Small nuclear ribonucleoprotein G is a eukaryotic Sm protein, part of the core of the particles that splice messenger RNA. The chain used here may be only one domain of it. The site lies mostly on strands, at Arg32 to Asp35, Asn39 to Val41, Asp43, Glu53 to Gly55, Val57 and Val58, with Phe37, Gln44 and Met56 in loops. It mixes greasy residues with acidic ones (Asp35, Asp43, Glu53) and one basic one, Arg32.

The binder is a nanobody. Structures and binding effects alike are computed by a model; nothing is measured in a laboratory. Residues are numbered sequentially along each chain, not by an antibody scheme.

Target sequence: MSKVQAPELKKFMDKKLSVTLNANRQVTGVLRGFDQFMNIVLDQTTDDREKTECGMVVIRGASIILMEALEA

Starting nanobody, the first baseline: QVQLQESGGGLVQPGGSLRLSCAASGSISSIINMGWYRQTPGNQRELVATINSAGSTRYADSLKGRFTISRENAENTVYLQMNSLKPEDTAIYYCKYIVFGRSERIGSYWGQGTQVTVSS

The predicted pose of the binder on its target:
């Protein structure tokens, strides 16, 4: 897995990401959008605690500790 | 900020139909996605349907063919047509918008919910 930085987000549009959030929460989903504040839109999102698909969600940039591309 | 106004819920008999609508107002530069979710007591909010800015739709597998999501191109309004309703469709239905706001910042907004009750 590779770490993803803000300038690289355009390259990872429509690719699956693993996102580590505050409090060690892990979500995975397909990148569908982002802004300059690193807020991101994930589709087909699964949360490690809920184990179910959450649909399309917004992840606030301030909550993101780490992003990793699961597909190059 | 963005305000969502839902309407169209209510009581209906099995086999009946309802059309939900959700209009958005406020500081919206562009819309990324619109959708409907539903929730029963004691359960997580589950996906029903979404439609993106290009008109591409996605449905929960169990609802395919009975529900149709659509939108008005000239307005910030999303619809859910629900046909062949069953008692298990009883839930609070929420609309959700994901938008670029005034500063091109991504925001996510939920409606207050509208009750749908399917009962004889």
């Amino acid at each position: 897995m590779s770490k993803v930085q803000a300038p690289e987000l355009k390259k990872f549009m429509d690719k699956k990401l693993s996102v580590t959030l505050n409090a060690n929460r892990q979500v995975t989903g397909v990148l569908r959008g982002f802004d300059q504040f690193m807020n991101i839109v994930l589709d087909q999102t699964t949360d490690d605690r809920e184990k179910t698909e959450c649909g399309m969600v917004v992840i606030r940039g301030a909550s993101i500790i780490l992003m990793e591309a699961l597909e190059a | 900020q963005v305000q969502l106004q839902e309407s169209g819920g209510g009581l209906v008999q099995p086999g009946g139909s309802l059309r939900l609508s959700c209009a958005a107002s406020g500081s919206i530069s562009s819309i990324i996605n619109m959708g409907w979710y539903r929730q029963t007591p004691g359960n997580q909010r589950e996906l029903v349907a979404t439609i993106n800015s290009a008109g591409s739709t996605r449905y929960a597998d169990s609802l395919k063919g009975r529900f149709t999501i659509s939108r008005e191109n000239a307005e910030n309004t999303v619809y859910l047509q629900m046909n062949s309703l069953k008692p298990e469709d009883t839930a609070i239905y929420y609309c959700k918008y994901i938008v670029f706001g005034r500063s091109e910042r991504i925001g996510s907004y939920w409606g207050q919910g509208t009750q749908v009750t399917v009962s004889s």

## Design 1

Problem: The baseline takes p.Arg58Lys in CDR2, with p.Arg105Glu and p.Ser108Asn in CDR3. Does predicted binding improve?

Solution: This design is expected to hurt binding, so the baseline stays. In the baseline, Arg58 forms salt bridges with target Asp43 and Glu53 and touches Gln44; Arg105 lies against Phe37, near the like-charged Arg60; Ser108 rests on Val58. The model finds no reliable placement for the new side chains. Lysine keeps the positive charge, so lost charge at 58 is an unlikely cause.

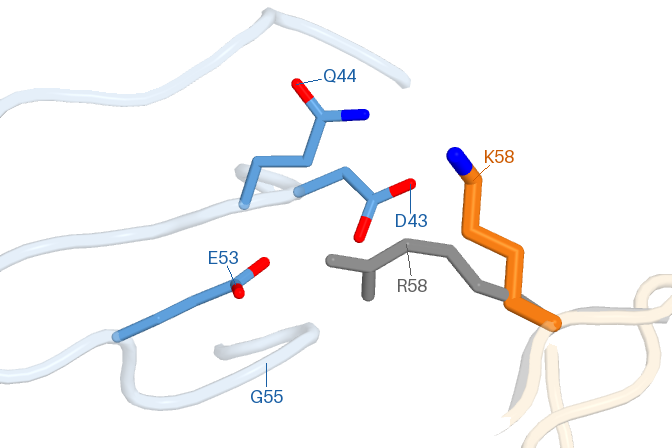
p.Arg58Lys near target Asp43, Gln44, Glu53 and Gly55, with the old side chain gray, the new one orange and the target's residues blue. These views use one predicted model apiece and draw its polar contacts as dashes; only those that persist from model to model count as bonds in the text.

## Design 2

Problem: Three CDR3 changes go onto the same baseline: p.Arg105Trp, p.Ile106Leu and p.Ser108His. Is the result better or worse?

Solution: It is inferior by the score, and none of the changes is kept. Ile106 is a central contact: its side chain covers target Phe34, Asp35, Asn39, Val41 and Val58, while its backbone hydrogen-bonds to Asp35 and Arg60. The new contacts cannot be read with confidence. Leucine is as greasy as isoleucine but shaped differently, so fit at 106 may matter, though the other two changes could be responsible.

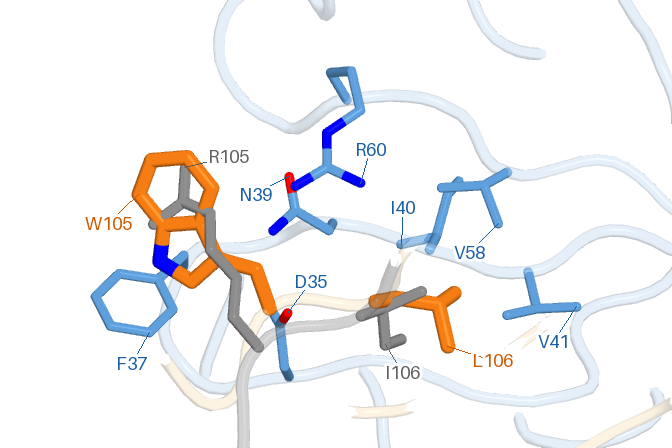
p.Ile106Leu and p.Arg105Trp near target Asp35, Phe37, Asn39, Ile40, Val41, Val58 and Arg60.

## Design 3

Problem: What happens when p.Arg58Asn in CDR2 joins p.Ser103Gly and p.Glu104Tyr in CDR3?

Solution: The design comes out behind in the prediction, leaving the baseline unchanged. Ser103 only grazes target Gln36 and Phe37, and Glu104 only grazes Asp35, so Arg58 has the most contact to lose. Asparagine is uncharged and cannot keep the salt bridges to Asp43 and Glu53, which may contribute. With no dependable pose for the variant, that remains a guess.

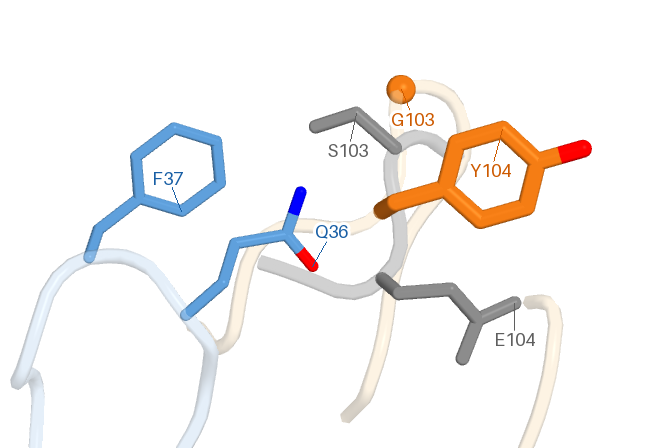
p.Glu104Tyr and p.Ser103Gly near target Gln36 and Phe37.

## Design 4

Problem: Now CDR3 alone is altered, by p.Phe100Leu, p.Glu104Asn and p.Gly107Trp. Do these help?

Solution: They are predicted to diminish binding, and the baseline holds. All three original residues have only slight contact: Phe100 with target Phe34 and Asp35, Glu104 with Asp35, Gly107 with Arg60. The model cannot place the replacements securely. Tryptophan is very large where glycine has no side chain, so crowding at 107 is one plausible reason.

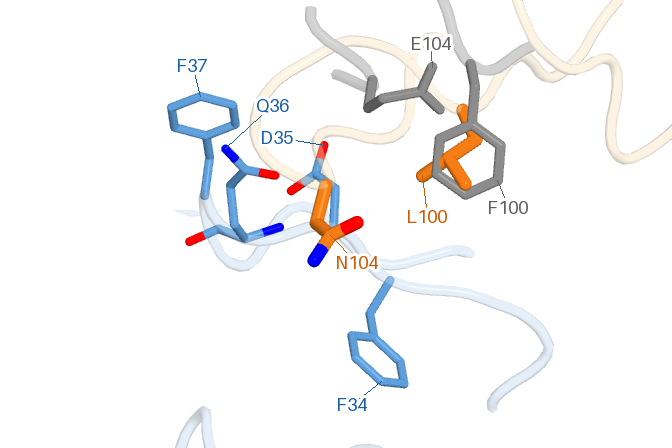
p.Glu104Asn and p.Phe100Leu near target Phe34, Asp35, Gln36 and Phe37.

## Design 5

Problem: Can greasy swaps strengthen the baseline? The changes are p.Ser29Leu in CDR1, and p.Ile98Leu and p.Val99Ile in CDR3.

Solution: By the score this design is inferior, and nothing carries forward. Ser29 and Val99 have no lasting contact with the target, whereas Ile98 nestles among Val41, Met56, Val57 and Val58. No trustworthy contacts emerge for the variant. Leucine is no less greasy than isoleucine, so if position 98 is to blame, shape is the likelier issue.

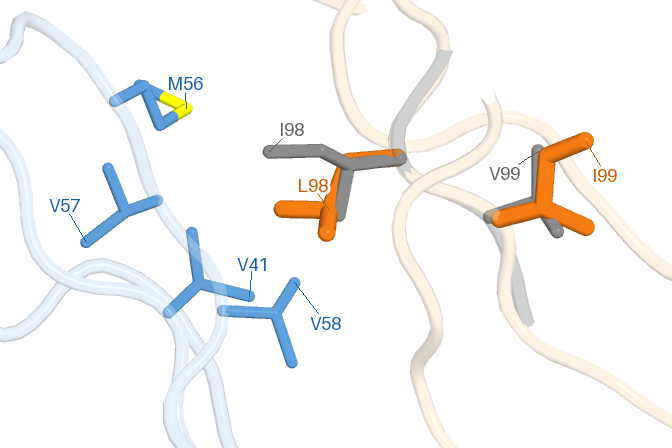
p.Ile98Leu and p.Val99Ile near target Val41, Met56, Val57 and Val58.

## Design 6

Problem: The next set is p.Arg58Pro in CDR2, with p.Glu104Phe and p.Ser108Gly in CDR3. Gain or loss?

Solution: A loss: the design is expected to hurt binding, and the baseline remains. Arg58's salt bridges to target Asp43 and Glu53 cannot survive, Ser108 gives up the side chain that meets Val58, and Glu104 had little contact with Asp35 to begin with. The new pose is uncertain. Proline is both uncharged and rigid, so it may disturb CDR2 as well as remove the charge pairs.

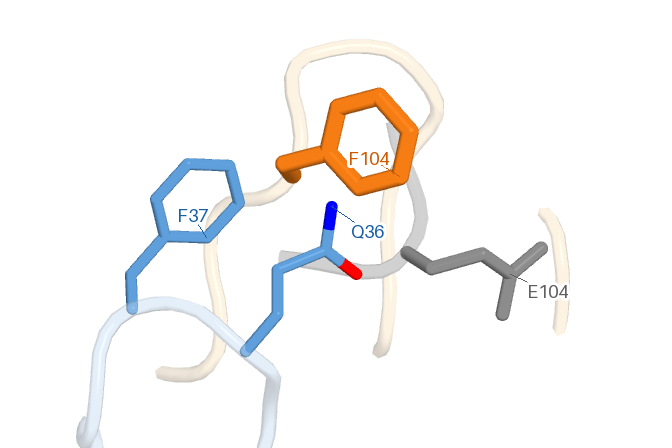
p.Glu104Phe near target Gln36 and Phe37.

## Design 7

Problem: How does the baseline respond to p.Ile32Leu in CDR1, combined with p.Ser103Glu and p.Arg105Ser in CDR3?

Solution: Predicted binding falls behind again, so all three are dropped. Ile32 sits on target Val41, Ser103 skims Gln36 and Phe37, and Arg105 covers Phe37. Leucine keeps position 32 greasy, so polarity is not the problem there. The variant's contacts are unresolved and do not show which change does the harm.

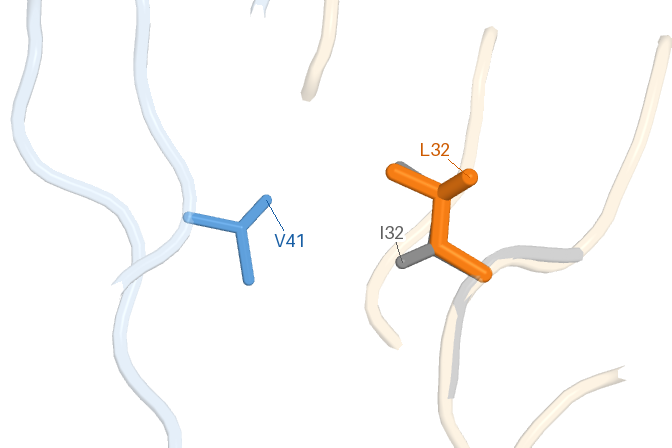
p.Ile32Leu near target Val41.

## Design 8

Problem: p.Ile32Leu returns, this time with p.Arg58Met in CDR2 and p.Arg105Lys in CDR3. Is this combination superior?

Solution: No, it is predicted to diminish binding, and the baseline is retained. Methionine cannot form Arg58's salt bridges with target Asp43 and Glu53. Lysine does keep the charge of Arg105, which suggests that charge alone is not what serves beside Phe37. No firm pose is available to test either idea.

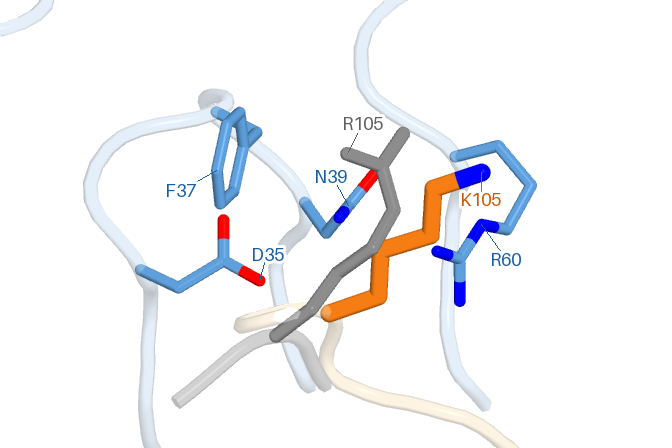
p.Arg105Lys near target Asp35, Phe37, Asn39 and Arg60.

## Design 9

Problem: p.Asn33Arg in CDR1 is paired with p.Ser103Lys and p.Arg105Tyr in CDR3. What should the model say?

Solution: It ranks the design below the baseline, which stands. Asn33 lies against target Met56, Arg105 against Phe37, and Ser103 brushes Gln36 and Phe37. What replaces these contacts is unclear. Arginine is long and charged, so it is probably a poor match for greasy Met56, but the three effects are not separated.

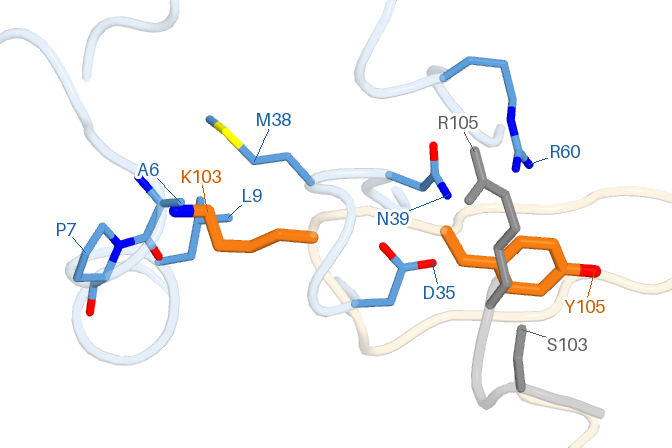
p.Arg105Tyr and p.Ser103Lys near target Ala6, Pro7, Leu9, Asp35, Met38, Asn39 and Arg60.

## Design 10

Problem: p.Arg58Lys and p.Arg105Ser, each seen before in other company, are joined by p.Ile106Val in CDR3. Does the trio help?

Solution: It is expected to hurt, and the baseline does not move. Ile106 fills a greasy stretch of the target around Phe34, Val41 and Val58. Valine is also greasy but smaller, so a looser fit is plausible. The model offers no reliable view of the new contacts, and the other two changes may share the blame.

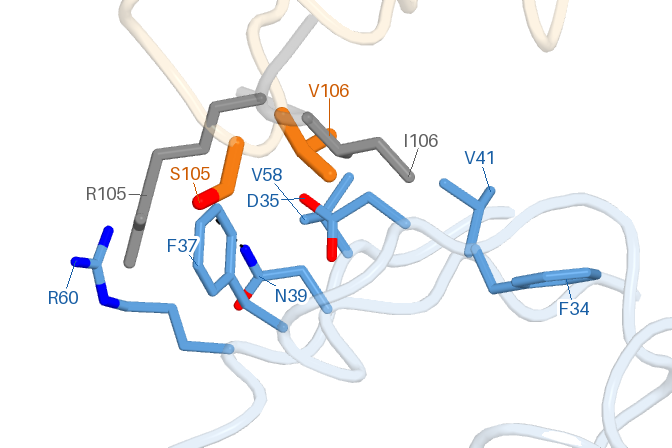
p.Ile106Val and p.Arg105Ser near target Phe34, Asp35, Phe37, Asn39, Val41, Val58 and Arg60.

## Design 11

Problem: CDR2 takes p.Asn52Ser and p.Arg58Met, while CDR3 takes p.Glu104Gly. Better or worse than the baseline?

Solution: The design is superior by the score, and all three changes carry forward into a new baseline. Ser52 now rests on target Arg32, where Asn52 had no lasting contact. Met58 gives up the salt bridges but packs against Val30, Asp43 and Gln44. Gly104, like Glu104, merely grazes Asp35. Elsewhere, Asn33 and Thr50 gain hydrogen bonds to Asp43, while Ser108 loosens from Val58. Packing by uncharged methionine may compensate for the lost charge pairs, yet p.Arg58Met also appears in a losing design, so its companions matter.

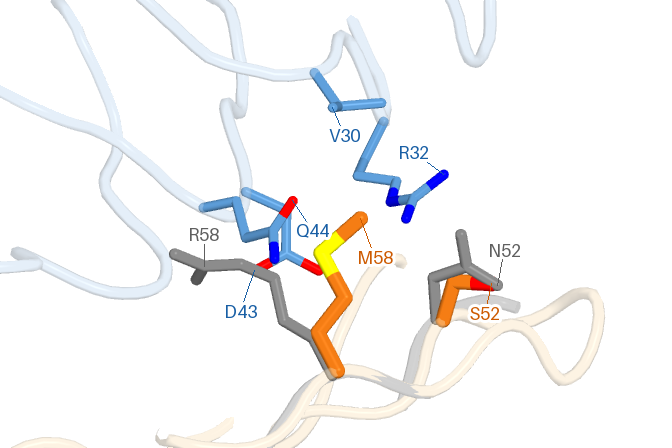
p.Arg58Met and p.Asn52Ser near target Val30, Arg32, Asp43 and Gln44, with the old binder laid onto the new pose.

## Design 12

Problem: The new baseline receives p.Asn33Val in CDR1, and p.Phe100Tyr and p.Ser108Glu in CDR3. What is the effect?

Solution: The changes are predicted to boost binding by a large margin, and all three are kept. Val33 loses the hydrogen bond to target Asp43 but still packs against Met56. Tyr100 exchanges Phe100's packing on Phe34 and Asp35 for a side-chain hydrogen bond to the backbone of Phe34, which phenylalanine cannot make. Glu108 lies firmly on Val58, and Ile106 also reaches Ile40. Thr50 and Met58 lose some packing. The gain belongs to the set; no single change is isolated.

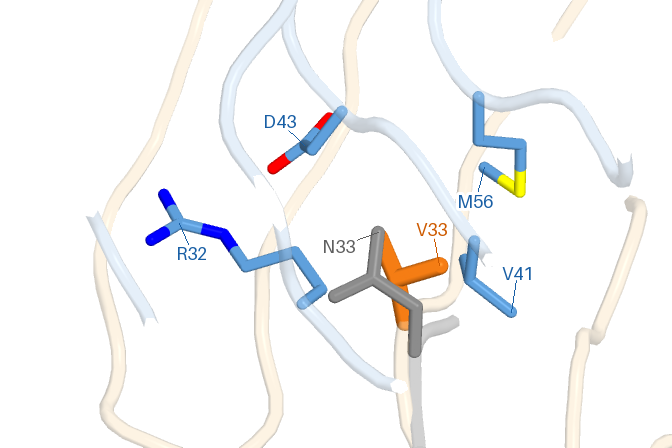
p.Asn33Val near target Arg32, Val41, Asp43 and Met56.

## Design 13

Problem: Can this baseline accept p.Ile32Trp in CDR1, with p.Lys96Ile and p.Arg105Lys in CDR3?

Solution: It comes out far behind in the prediction, and the changes are discarded. Ile32 now covers both Arg32 and Val41 of the target, Lys96 packs on Met56 and hydrogen-bonds to its backbone, and Arg105 still covers Phe37. The variant has no dependable pose. Isoleucine has no polar group to replace lysine's hydrogen bond, a likely part of the cost.

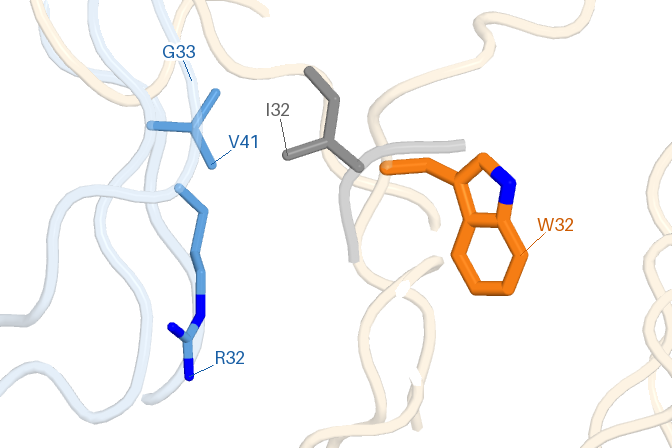
p.Ile32Trp near target Arg32, Gly33 and Val41.

## Design 14

Problem: Larger side chains come in through p.Gly35Arg in CDR1, and p.Arg105Tyr and p.Ile106Phe in CDR3. Do they find room?

Solution: Apparently not: the design is far inferior by the score, and the baseline persists. Gly35 just touches target Met56, while Ile106 is already well packed from Phe34 to Val58. Arginine at 35 and phenylalanine at 106 are both bulkier than what they replace, so crowding is a reasonable inference. The uncertain pose cannot confirm it.

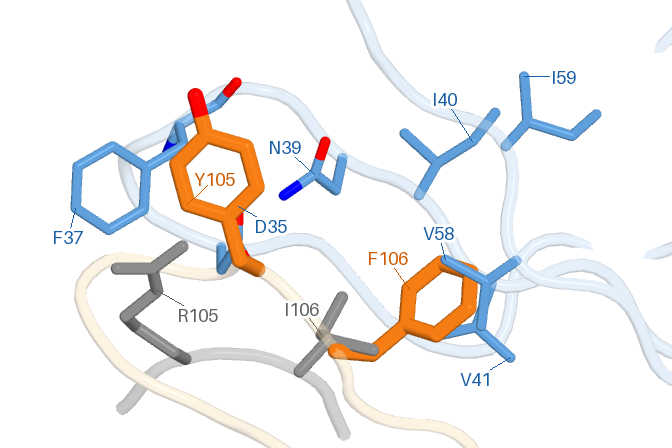
p.Ile106Phe and p.Arg105Tyr near target Asp35, Phe37, Asn39, Ile40, Val41, Val58 and Ile59.

## Design 15

Problem: p.Ser52Asp puts a negative charge near target Arg32, alongside p.Ile32Leu in CDR1 and p.Tyr100Val in CDR3. Does the charge pay off?

Solution: Not in this set, which is expected to hurt binding badly; the baseline is untouched. Here the contacts are readable. Asp52 does gain a salt bridge with Arg32, and Val33 also packs there. But Leu32 keeps only Val41, and Val100 has no lasting contact. Valine cannot make tyrosine's side-chain hydrogen bond, which may outweigh the new charge pair.

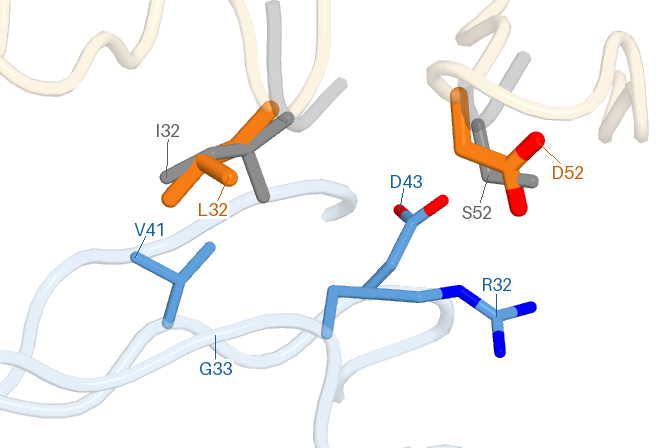
p.Ile32Leu and p.Ser52Asp near target Arg32, Gly33, Val41 and Asp43.

## Design 16

Problem: Two prolines enter CDR1 as p.Ile32Pro and p.Val33Pro, with p.Ile98Ser in CDR3. Where does this leave predicted binding?

Solution: Far below the baseline, so none is adopted. The original residues pack on target Arg32 and Val41 (Ile32), Met56 (Val33), and Val41, Met56, Val57 and Val58 (Ile98). The variant's own contacts are not resolved. Serine is small and polar, so it probably suits that greasy patch poorly, while the prolines may disturb CDR1.

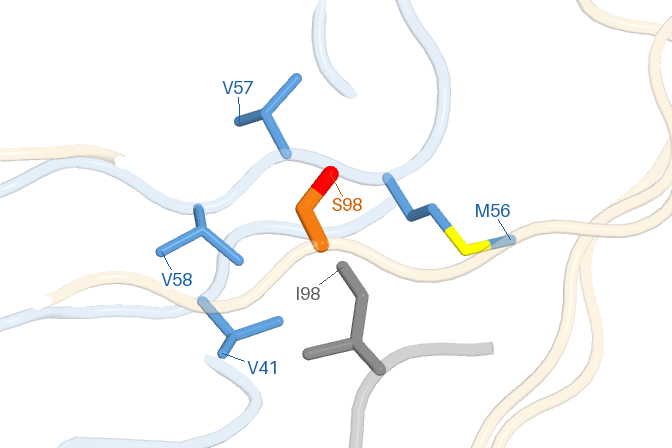
p.Ile98Ser near target Val41, Met56, Val57 and Val58.

## The final design

The best design overall is Design 12, predicted to be far better than the start. It carries p.Asn33Val, p.Asn52Ser, p.Arg58Met, p.Phe100Tyr, p.Glu104Gly and p.Ser108Glu.

Final sequence: QVQLQESGGGLVQPGGSLRLSCAASGSISSIIVMGWYRQTPGNQRELVATISSAGSTMYADSLKGRFTISRENAENTVYLQMNSLKPEDTAIYYCKYIVYGRSGRIGEYWGQGTQVTVSS

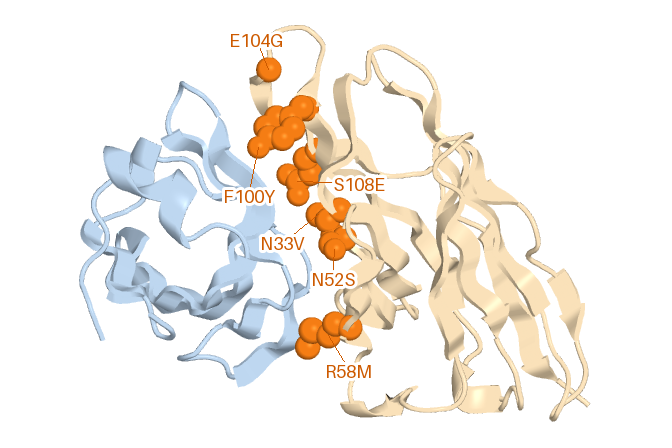
The whole final complex, with the target pale blue, the binder pale orange and the side chains that differ from the start shown as orange spheres.

## What this target wants from a binder

The predictions favor a greasy core. Isoleucine at binder positions 32, 98 and 106 covers the target's Val41, Met56, Val57, Val58 and neighbors, and every design that replaces one of them loses, even with leucine. Other changes always accompany these swaps, so the preference is likely, not proven.

Around that core, the predictions favor valine at 33 against Met56, lysine at 96 for its hydrogen bond there, and tyrosine at 100 for its bond to the backbone of Phe34. Arginine at 105, over Phe37, is best left alone: glutamate, tryptophan, serine, lysine and tyrosine all appear only in losing designs. Serine at 52 and glutamate at 108 belong to the best design, though neither is tested alone.

Position 58 teaches caution. Its salt bridges look valuable, yet the best design does without them, using methionine. A new charge pair is no guarantee either, as aspartate at 52 shows. The predictions advise against bulk at 35 and 107, and against prolines in CDR1, with the same doubt about shared blame.